# Designing a minibinder against a DUF4402 domain

The surface covered by this binder lay across strands and loops of a DUF4402 domain-containing protein from Sphingomonadales. It offered nonpolar leucine, isoleucine and phenylalanine side chains, interspersed with aspartates, threonines and backbone groups available for hydrogen bonding. The binder was a miniprotein of 77 residues.

Target sequence: MIRTLPLLFAPLMLAACNQSTPEQLAASDGPATPATSGANMAQGQSAPIMLDVILPEDLAAEPLAGELGCAFSFSRTDDPLLVAKGVVDSQSQAMGAVKIDGTVMRLAKEGKGGFGDMPDGASFTNGAVSARVEVTGDADPGAAPSESPLKTARLTIARGTRQIVIDGFYACGP

Starting binder: RRRRRYPENFKRLSDAEIKETARQLSPRARRAFVRFLPEYGQADVEVLAELFEEYPDDFSEEFVERIYAAAEELAAQ

Predicted structure:
């Protein structure tokens, strides 16, 4: 039976190779474009997002400023998809970073304050790219007390009409 | 044999959503994503095999062997 596994999935790949795929996936307004979509100068806004993890060397030359930080990842042992730092006390704006298309993008935290409310979730933007972390629960509700409890969270990254939504884990602290 | 502990508040992704997510990830992030899926019981063997066929360089040899072992077990039922 092992030899049949590749065959079962190969036909599906062949059908996909027919190039009849609807890459405009935006199952949005449907095919009619009655609006002035002729303003297609936003081609970069329509480009697919290529999200990467942030490695230690990505921020080494220009570290995020702040005393405490947060990180979002698929698991506690994976490199993060988003990092953020802020000053404990303050009107100082916290900053986040994501890596898109091989480029580390620094994003300003929306709303008030620095680190203070980041453990409850935060949104970041640079005007073209946005990243939102929405805390959805506790990952280890029965775990021993911790100053950096692990949360379940949802990361939404958007650029133009494209977005990626990822469930994962979020932790903040020293 | 079934994995448990997929966080209940995580969205259950359809096959299409899993493939769309994978397409928007770089290889290193995609490897973490696909490893994450079966550890928490999210993806079945068929979706993982489709991802392996599309992104063969992103899967470890060990992970591929786990996919084939799961497929073998399924076929024996």
């Amino acid at each position: 039976m092992i030899r049949t596994l590749p065959l079962l999935f190969a036909p599906l790949m062949l059908a996909a190779c027919n190039q009849s795929t609807p890459e405009q996936l935006a199952a949005s307004d449907g095919p009619a474009t009655p609006a002035t979509s002729g303003a297609n100068m936003a081609q970069g806004q329509s480009a697919p997002i290529m999200l990467d993890v942030i490695l230690p060397e990505d921020l080494a030359a220009e570290p995020l400023a702040g005393e405490l930080g947060c990180a979002f990842s698929f698991s506690r042992t994976d490199d993060p998809l988003l990092v953020a730092k802020g000053v404990v006390d303050s009107q100082s704006q916290a900053m986040g970073a994501v890596k898109i298309d091989g480029t580390v993008m620094r994003l300003a935290k929306e709303g008030k304050g620095g680190f203070g409310d980041m453990p409850d979730g935060a949104s970041f933007t640079n005007g073209a790219v946005s990243a939102r972390v929405e805390v959805t629960g506790d990952a280890d509700p029965g775990a021993a007390p911790s100053e950096s409890p692990l949360k379940t969270a949802r990361l939404t990254i958007a650029r133009g009409t494209r977005q990626i939504v990822i469930d994962g884990f979020y932790a903040c602290g020293p | 044999r079934r994995r448990r502990r997929y966080p209940e508040n995580f969205k259950r992704l359809s096959d299409a959503e899993i493939k769309e997510t994978a397409r928007q990830l770089s290889p290193r992030a995609r490897r973490a994503f696909v490893r994450f899926l079966p550890e928490y019981g999210q993806a079945d063997v068929e979706v993982l095999a489709e991802l392996f066929e599309e992104y063969p360089d992103d899967f470890s040899e060990e992970f591929v062997e786990r996919i084939y072992a799961a497929a073998e077990e399924l076929a024996a039922q």

The binder's N-terminal loop lay against the target strands bearing Thr152, Asp167 and Phe169. The end of its first helix and the following loop met target Leu51, Asp52 and Ile164, while its second helix ran past target Phe74 and Asp78.

Every structure and binding outcome here came from computation, with nothing measured. Each candidate was made from the best design so far and compared with it.

## The connecting loop and its flanking helices

With Leu25→Glu, the binder was predicted to hold the target far less firmly. Binder Leu25, in the loop after the first helix, had nestled among target Leu51, Phe74 and Ile164. The glutamate variant could not be placed reliably on the target, so its contacts were unknown. A likely cause was the cost of stripping water from a carboxylate in nonpolar surroundings. The starting design was retained.

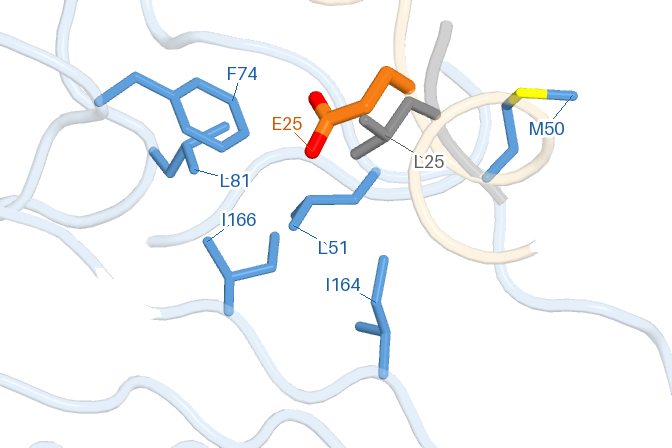
Leu25→Glu overlaid on the earlier pose near target Leu51, Phe74 and Ile164, with the old side chain gray, the new one orange and target residues blue. In every panel, a dashed line is a polar contact in that particular model; the text goes by what most predictions agree on, which may be fewer bonds.

Carrying Phe33→Val + Glu46→Val, the binder was greatly impaired in modelled binding. Binder Phe33, on the second helix, had touched target Phe74, whereas Glu46, on the third, had no lasting contact with the target. No trustworthy bound arrangement emerged. Losing the aromatic contact was a plausible cause, but the substitutions were not tested separately, and both were discarded.

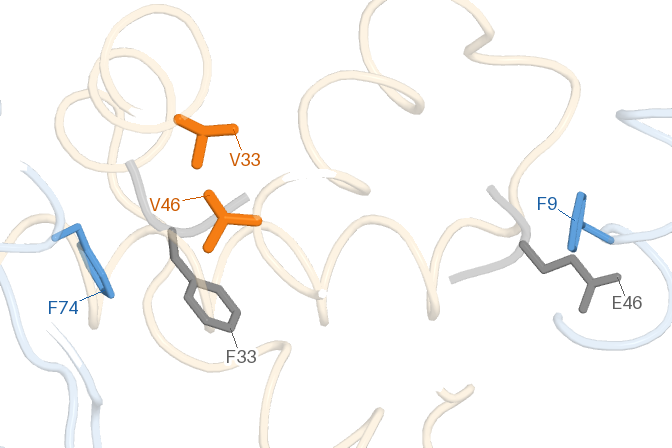
Phe33→Val + Glu46→Val overlaid on the earlier pose, with target Phe9 and Phe74.

What Leu25→Tyr produced was much weaker predicted binding. The tyrosine reached the same target residues as leucine, Leu51, Phe74 and Ile164, while binder Pro7 lost touch with target Phe169. These contacts alone did not explain so large a decline. A rigid ring with a polar tip may have fitted the site poorly, and leucine stayed.

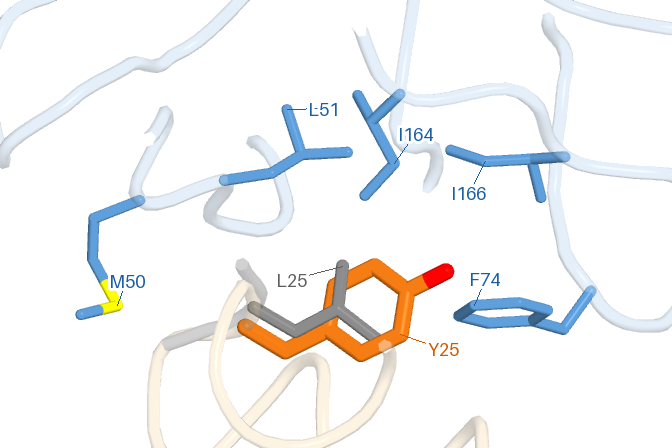
Leu25→Tyr beside target Met50, Leu51, Phe74, Ile164 and Ile166.

The computed result for Phe33→Tyr was tighter binding to the target. Tyrosine preserved the aromatic contact with target Phe74. Elsewhere, binder Phe36 gained contact with target Gly168, and binder Pro7 lost contact with target Phe169. The added hydroxyl showed no hydrogen bond to the target, so the benefit may have come from a small adjustment in how the second helix sat. This candidate became the best design so far, and Tyr33 was carried forward.

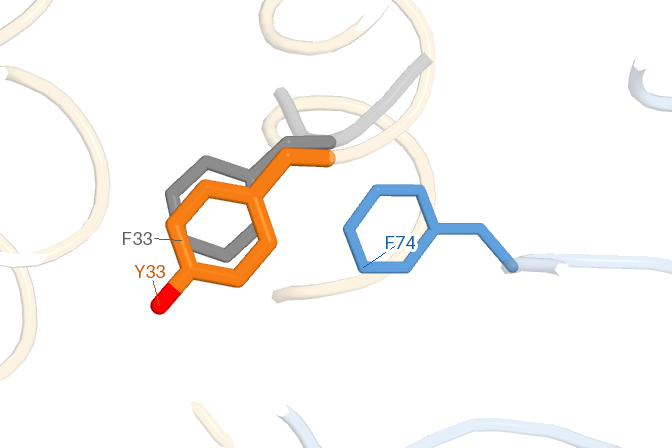
Phe33→Tyr beside target Phe74.

With Leu25→Lys + Tyr33→Leu installed, the design was expected to be a far inferior binder. Both original residues had touched target Phe74, with Leu25 also meeting target Leu51 and Ile164, and the variant gave no dependable complex. Putting a charge into the nonpolar patch, removing the aromatic ring, or both could have been responsible. Neither substitution was kept.

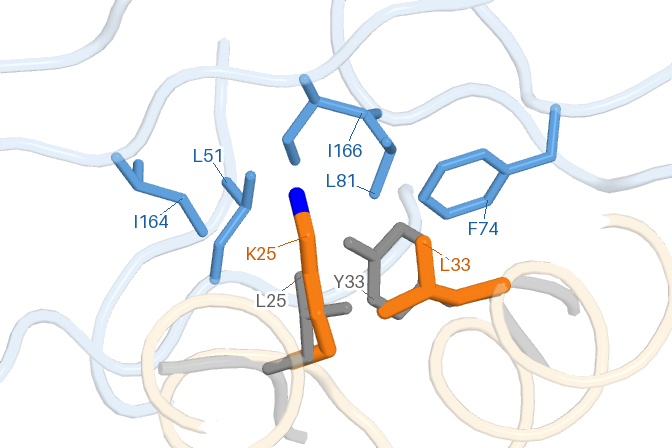
Leu25→Lys + Tyr33→Leu overlaid on the earlier pose near target Leu51, Phe74 and Ile164.

With Gln24→Met + Arg28→Gln, the binder was predicted to hold the target about as firmly. At the end of the first helix, binder Met24 kept the backbone hydrogen bond with target Leu51 and the contact with Ile164, but lost glutamine's bond to the backbone of target Gln163. On the second helix, binder Arg28 had lain against target Val53 and Leu55; glutamine kept Val53 and hydrogen-bonded to target Asp79. The changes may have been minor or may have offset each other, and the pair was not adopted.

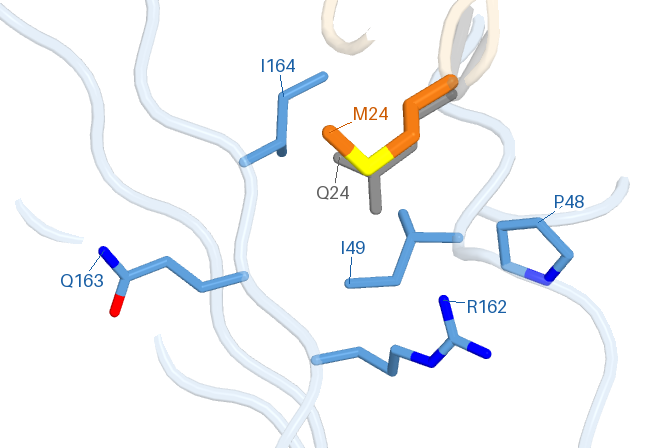
Gln24→Met near target Pro48, Ile49, Arg162, Gln163 and Ile164.

Carrying Ser26→Tyr, the binder was severely impaired in computed binding. Binder Ser26, in the connecting loop, had paired its backbone with that of target Leu51 while touching and hydrogen-bonding to target Asp52. The tyrosine variant had no convincing placement and was dropped. Although both side chains bear a hydroxyl, tyrosine holds it much farther out, on a ring that probably could not fit this close approach.

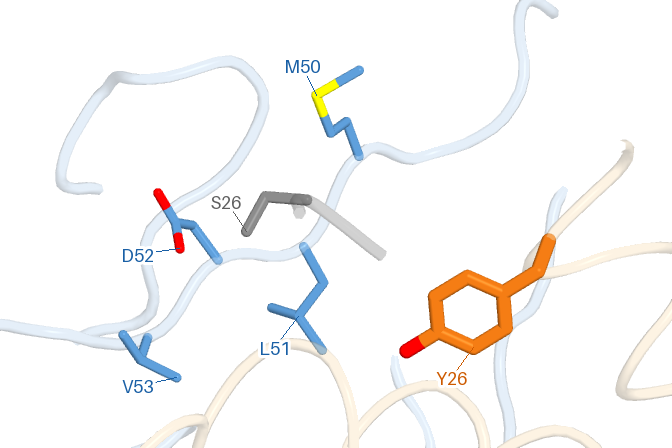
Ser26→Tyr overlaid on the earlier pose beside target Met50, Leu51, Asp52 and Val53.

What Gln24→Asn produced was essentially unaltered predicted binding. The shorter amide lost the hydrogen bond to the backbone of target Gln163, while the backbone pairing with target Leu51 and the contact with Ile164 survived. Together with the methionine candidate, this suggested that the side-chain bond was dispensable. Gln24 remained in the binder.

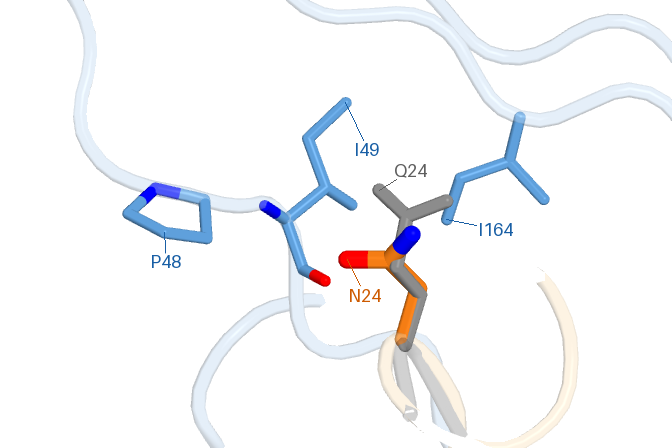
Gln24→Asn near target Pro48, Ile49 and Ile164, with the old binder overlaid on the new pose.

For Leu25→Met, the computation gave about the same binding. Methionine kept target Phe74 but exchanged Leu51 and Ile164 for Ile166. Binder Gln42 also gained a hydrogen bond to target Asp167, and binder Ala32 lost contact with target Asp78. A flexible, nonpolar chain close to leucine in size apparently suited the site in a way that glutamate and tyrosine had not. With no clear gain, Leu25 stayed.

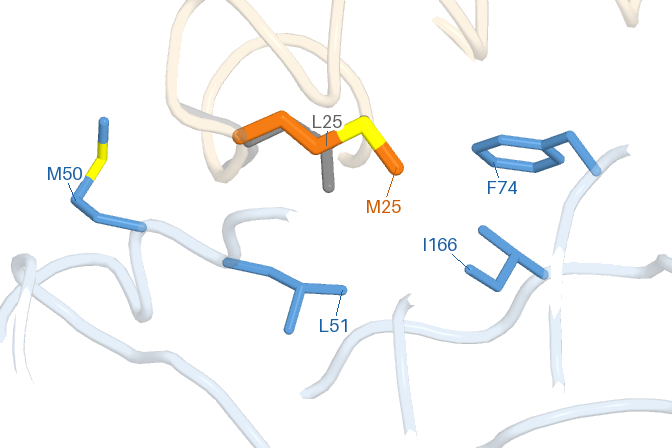
Leu25→Met near target Met50, Leu51, Phe74 and Ile166, with the old binder overlaid on the new pose.

## The N-terminal loop and the target's strands

With Asn9→Thr installed, the design was expected to be a roughly equivalent binder. In the best design so far, binder Asn9 hydrogen-bonded to target Thr152. Threonine kept that bond, touched and hydrogen-bonded to target Thr136, and bonded through its backbone to target Arg154. The binder also shifted on the target. The added hydrogen bonds brought no evident advantage, perhaps because such bonds largely replace ones made with water, and the substitution was not kept.

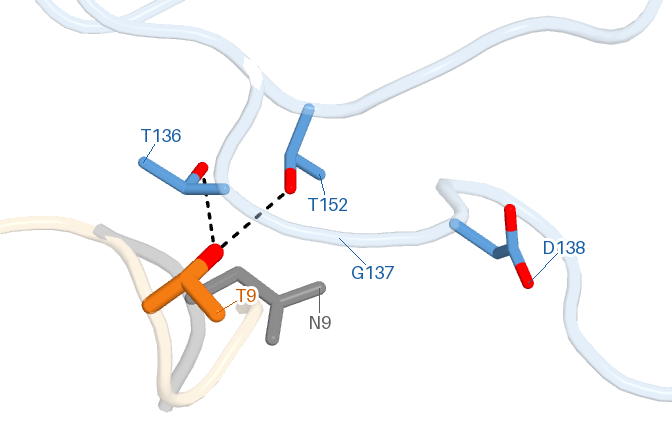
Asn9→Thr near target Thr136, Gly137, Asp138 and Thr152.

With Asn9→Gly + Pro38→Val, the binder was predicted to hold the target more firmly. Binder Gly9 gave up the bond to target Thr152 and made backbone hydrogen bonds to target Thr136 and Arg154. Binder position 38, in the second helix, had no persistent target contact before or after. Glycine may have let the loop settle closer, and removing proline may have steadied the helix, but neither could be credited alone. Both joined Tyr33 in the best design so far.

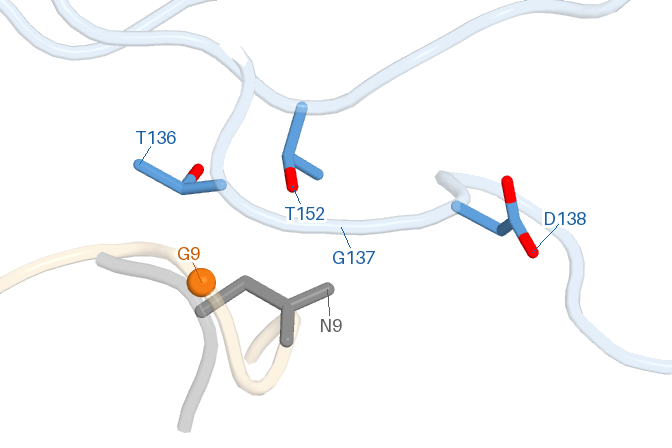
Asn9→Gly near target Thr136, Gly137, Asp138 and Thr152.

Carrying Phe10→Asp, the binder was impaired in modelled binding. The ring of binder Phe10 had rested against target Thr152, Asp167, Gly168 and Phe169, whereas aspartate found no stable partner. The backbone bonds from binder Gly9 to target Thr136 and Arg154 also disappeared, as did that from binder Lys11 to target Asp167. The ring probably anchored the loop, and a carboxylate may also have been repelled by Asp167. Phe10 was retained.

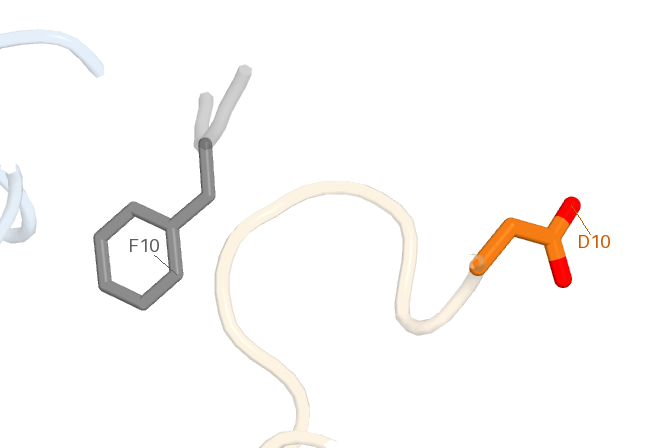
Phe10→Asp with the old binder overlaid on the new pose and no target residue near enough to draw.

## The helices and the surface around target Val53 and Phe74

What Arg5→Asp + Ala32→Met produced was little change in predicted binding. Binder position 5, in the N-terminal loop, made no sustained target contact with either charge. On the second helix, Ala32 had touched target Phe74, and methionine additionally reached target Val53 and Asp78, while binder Ala29 lost contact with target Asp52. There seemed to be room for a longer side chain, but the pair offered no net benefit and was set aside.

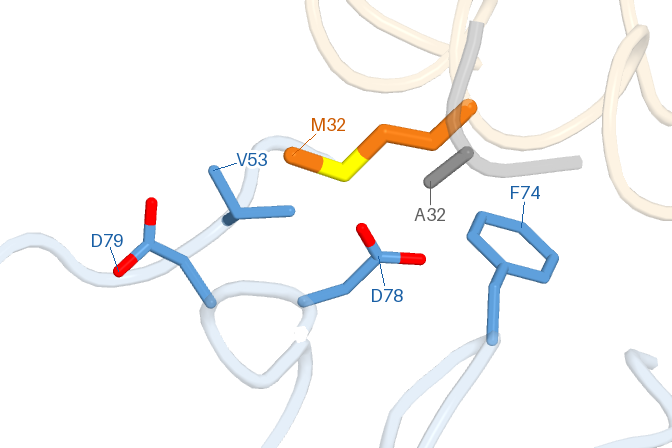
Ala32→Met near target Val53, Phe74, Asp78 and Asp79.

The computed result for Leu25→Trp + Arg28→Ala was much weaker binding. Tryptophan kept leucine's partners and added target Ile166, but alanine only grazed target Asp52 and Val53, where arginine had lain along Val53 and Leu55. Binder Gly9 lost its bond to target Thr136. Binder Pro7 regained target Phe169, and binder Arg23 no longer sat near the like charge of target Arg162, yet these changes did not compensate. Crowding by the large ring, loss of arginine's long chain, or both may have been to blame, and the pair was rejected.

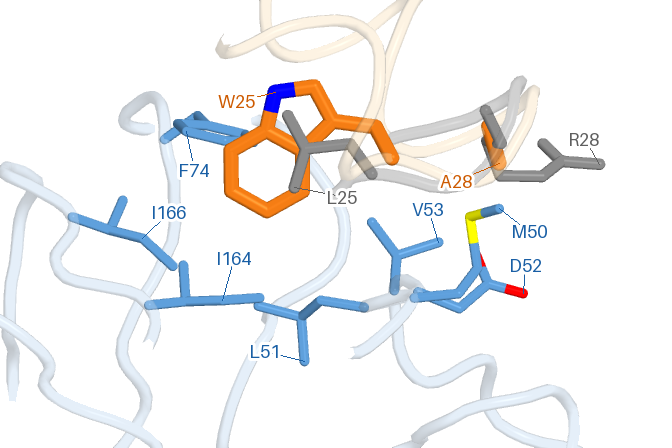
Leu25→Trp + Arg28→Ala near target Leu51, Asp52, Val53, Phe74, Ile164 and Ile166.

With Val47→Leu installed, the design was expected to bind about equally well. Neither side chain at this position in the binder's third helix engaged the target consistently, so the conservative exchange probably left the interface undisturbed. Val47 stayed.

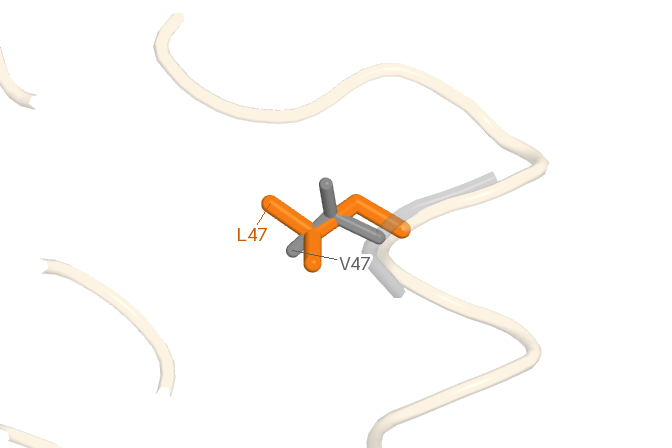
Val47→Leu, with no target residue near enough to draw.

With Arg28→Tyr + Ala29→Ile, the binder was predicted to hold the target far less firmly. Binder Tyr28 kept target Val53 but lost Leu55, while Ile29 added Val53 to alanine's contact with target Asp52. Binder Glu20 gained a salt bridge with target Arg162, and binder Thr21 and Gln24 reached target Ile166 and Pro48, respectively. However, binder Gly9 and Lys11 lost their backbone bonds to target Arg154 and Asp167. The new side chains may have tilted the binder at the expense of its N-terminal loop, and neither was kept.

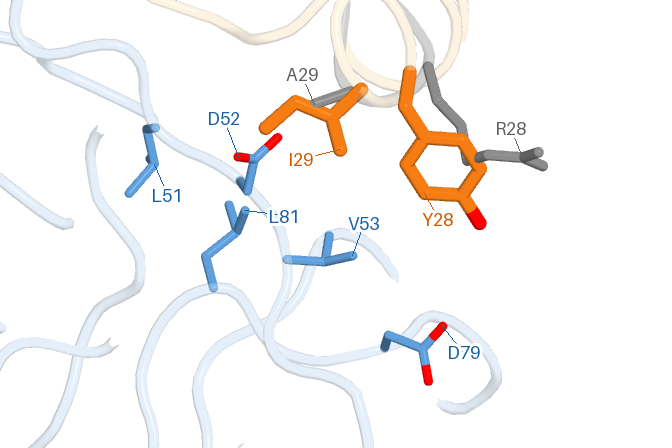
Arg28→Tyr + Ala29→Ile near target Leu51, Asp52, Val53, Asp79 and Leu81, with the old binder overlaid on the new pose.

## The whole interface

The best design overall carried Asn9→Gly + Phe33→Tyr + Pro38→Val. It was predicted to bind far better than the starting design, and its interface was modelled with confidence.

Final binder: RRRRRYPEGFKRLSDAEIKETARQLSPRARRAYVRFLVEYGQADVEVLAELFEEYPDDFSEEFVERIYAAAEELAAQ

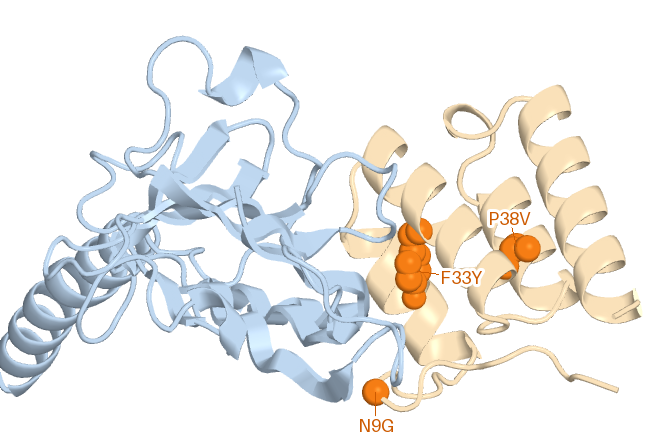
The final complex, with the target pale blue, the binder pale orange and side chains that differ from the start shown as orange spheres.

The predictions favored a medium-sized, nonaromatic hydrophobic residue, leucine or methionine, at binder position 25, facing the patch around target Phe74. They also favored small, polar Ser26 beside target Asp52, the ring of Phe10 against the target's strands, and an aromatic residue at position 33, where tyrosine surpassed phenylalanine. Gly9 and Val38 were favored as a pair. Binder position 24 tolerated other side chains, with its backbone still bonded to target Leu51.

The predictions argued against charge or aromatic bulk at binder position 25, a large ring at 26 and an acid at 10. Smaller aliphatic residues at 33, and alanine or tyrosine at 28, were also suspect, though tested only alongside other substitutions. Extra contacts alone were a poor guide: the favored design fitted the nonpolar patch while keeping the backbone hydrogen bonds of both loops.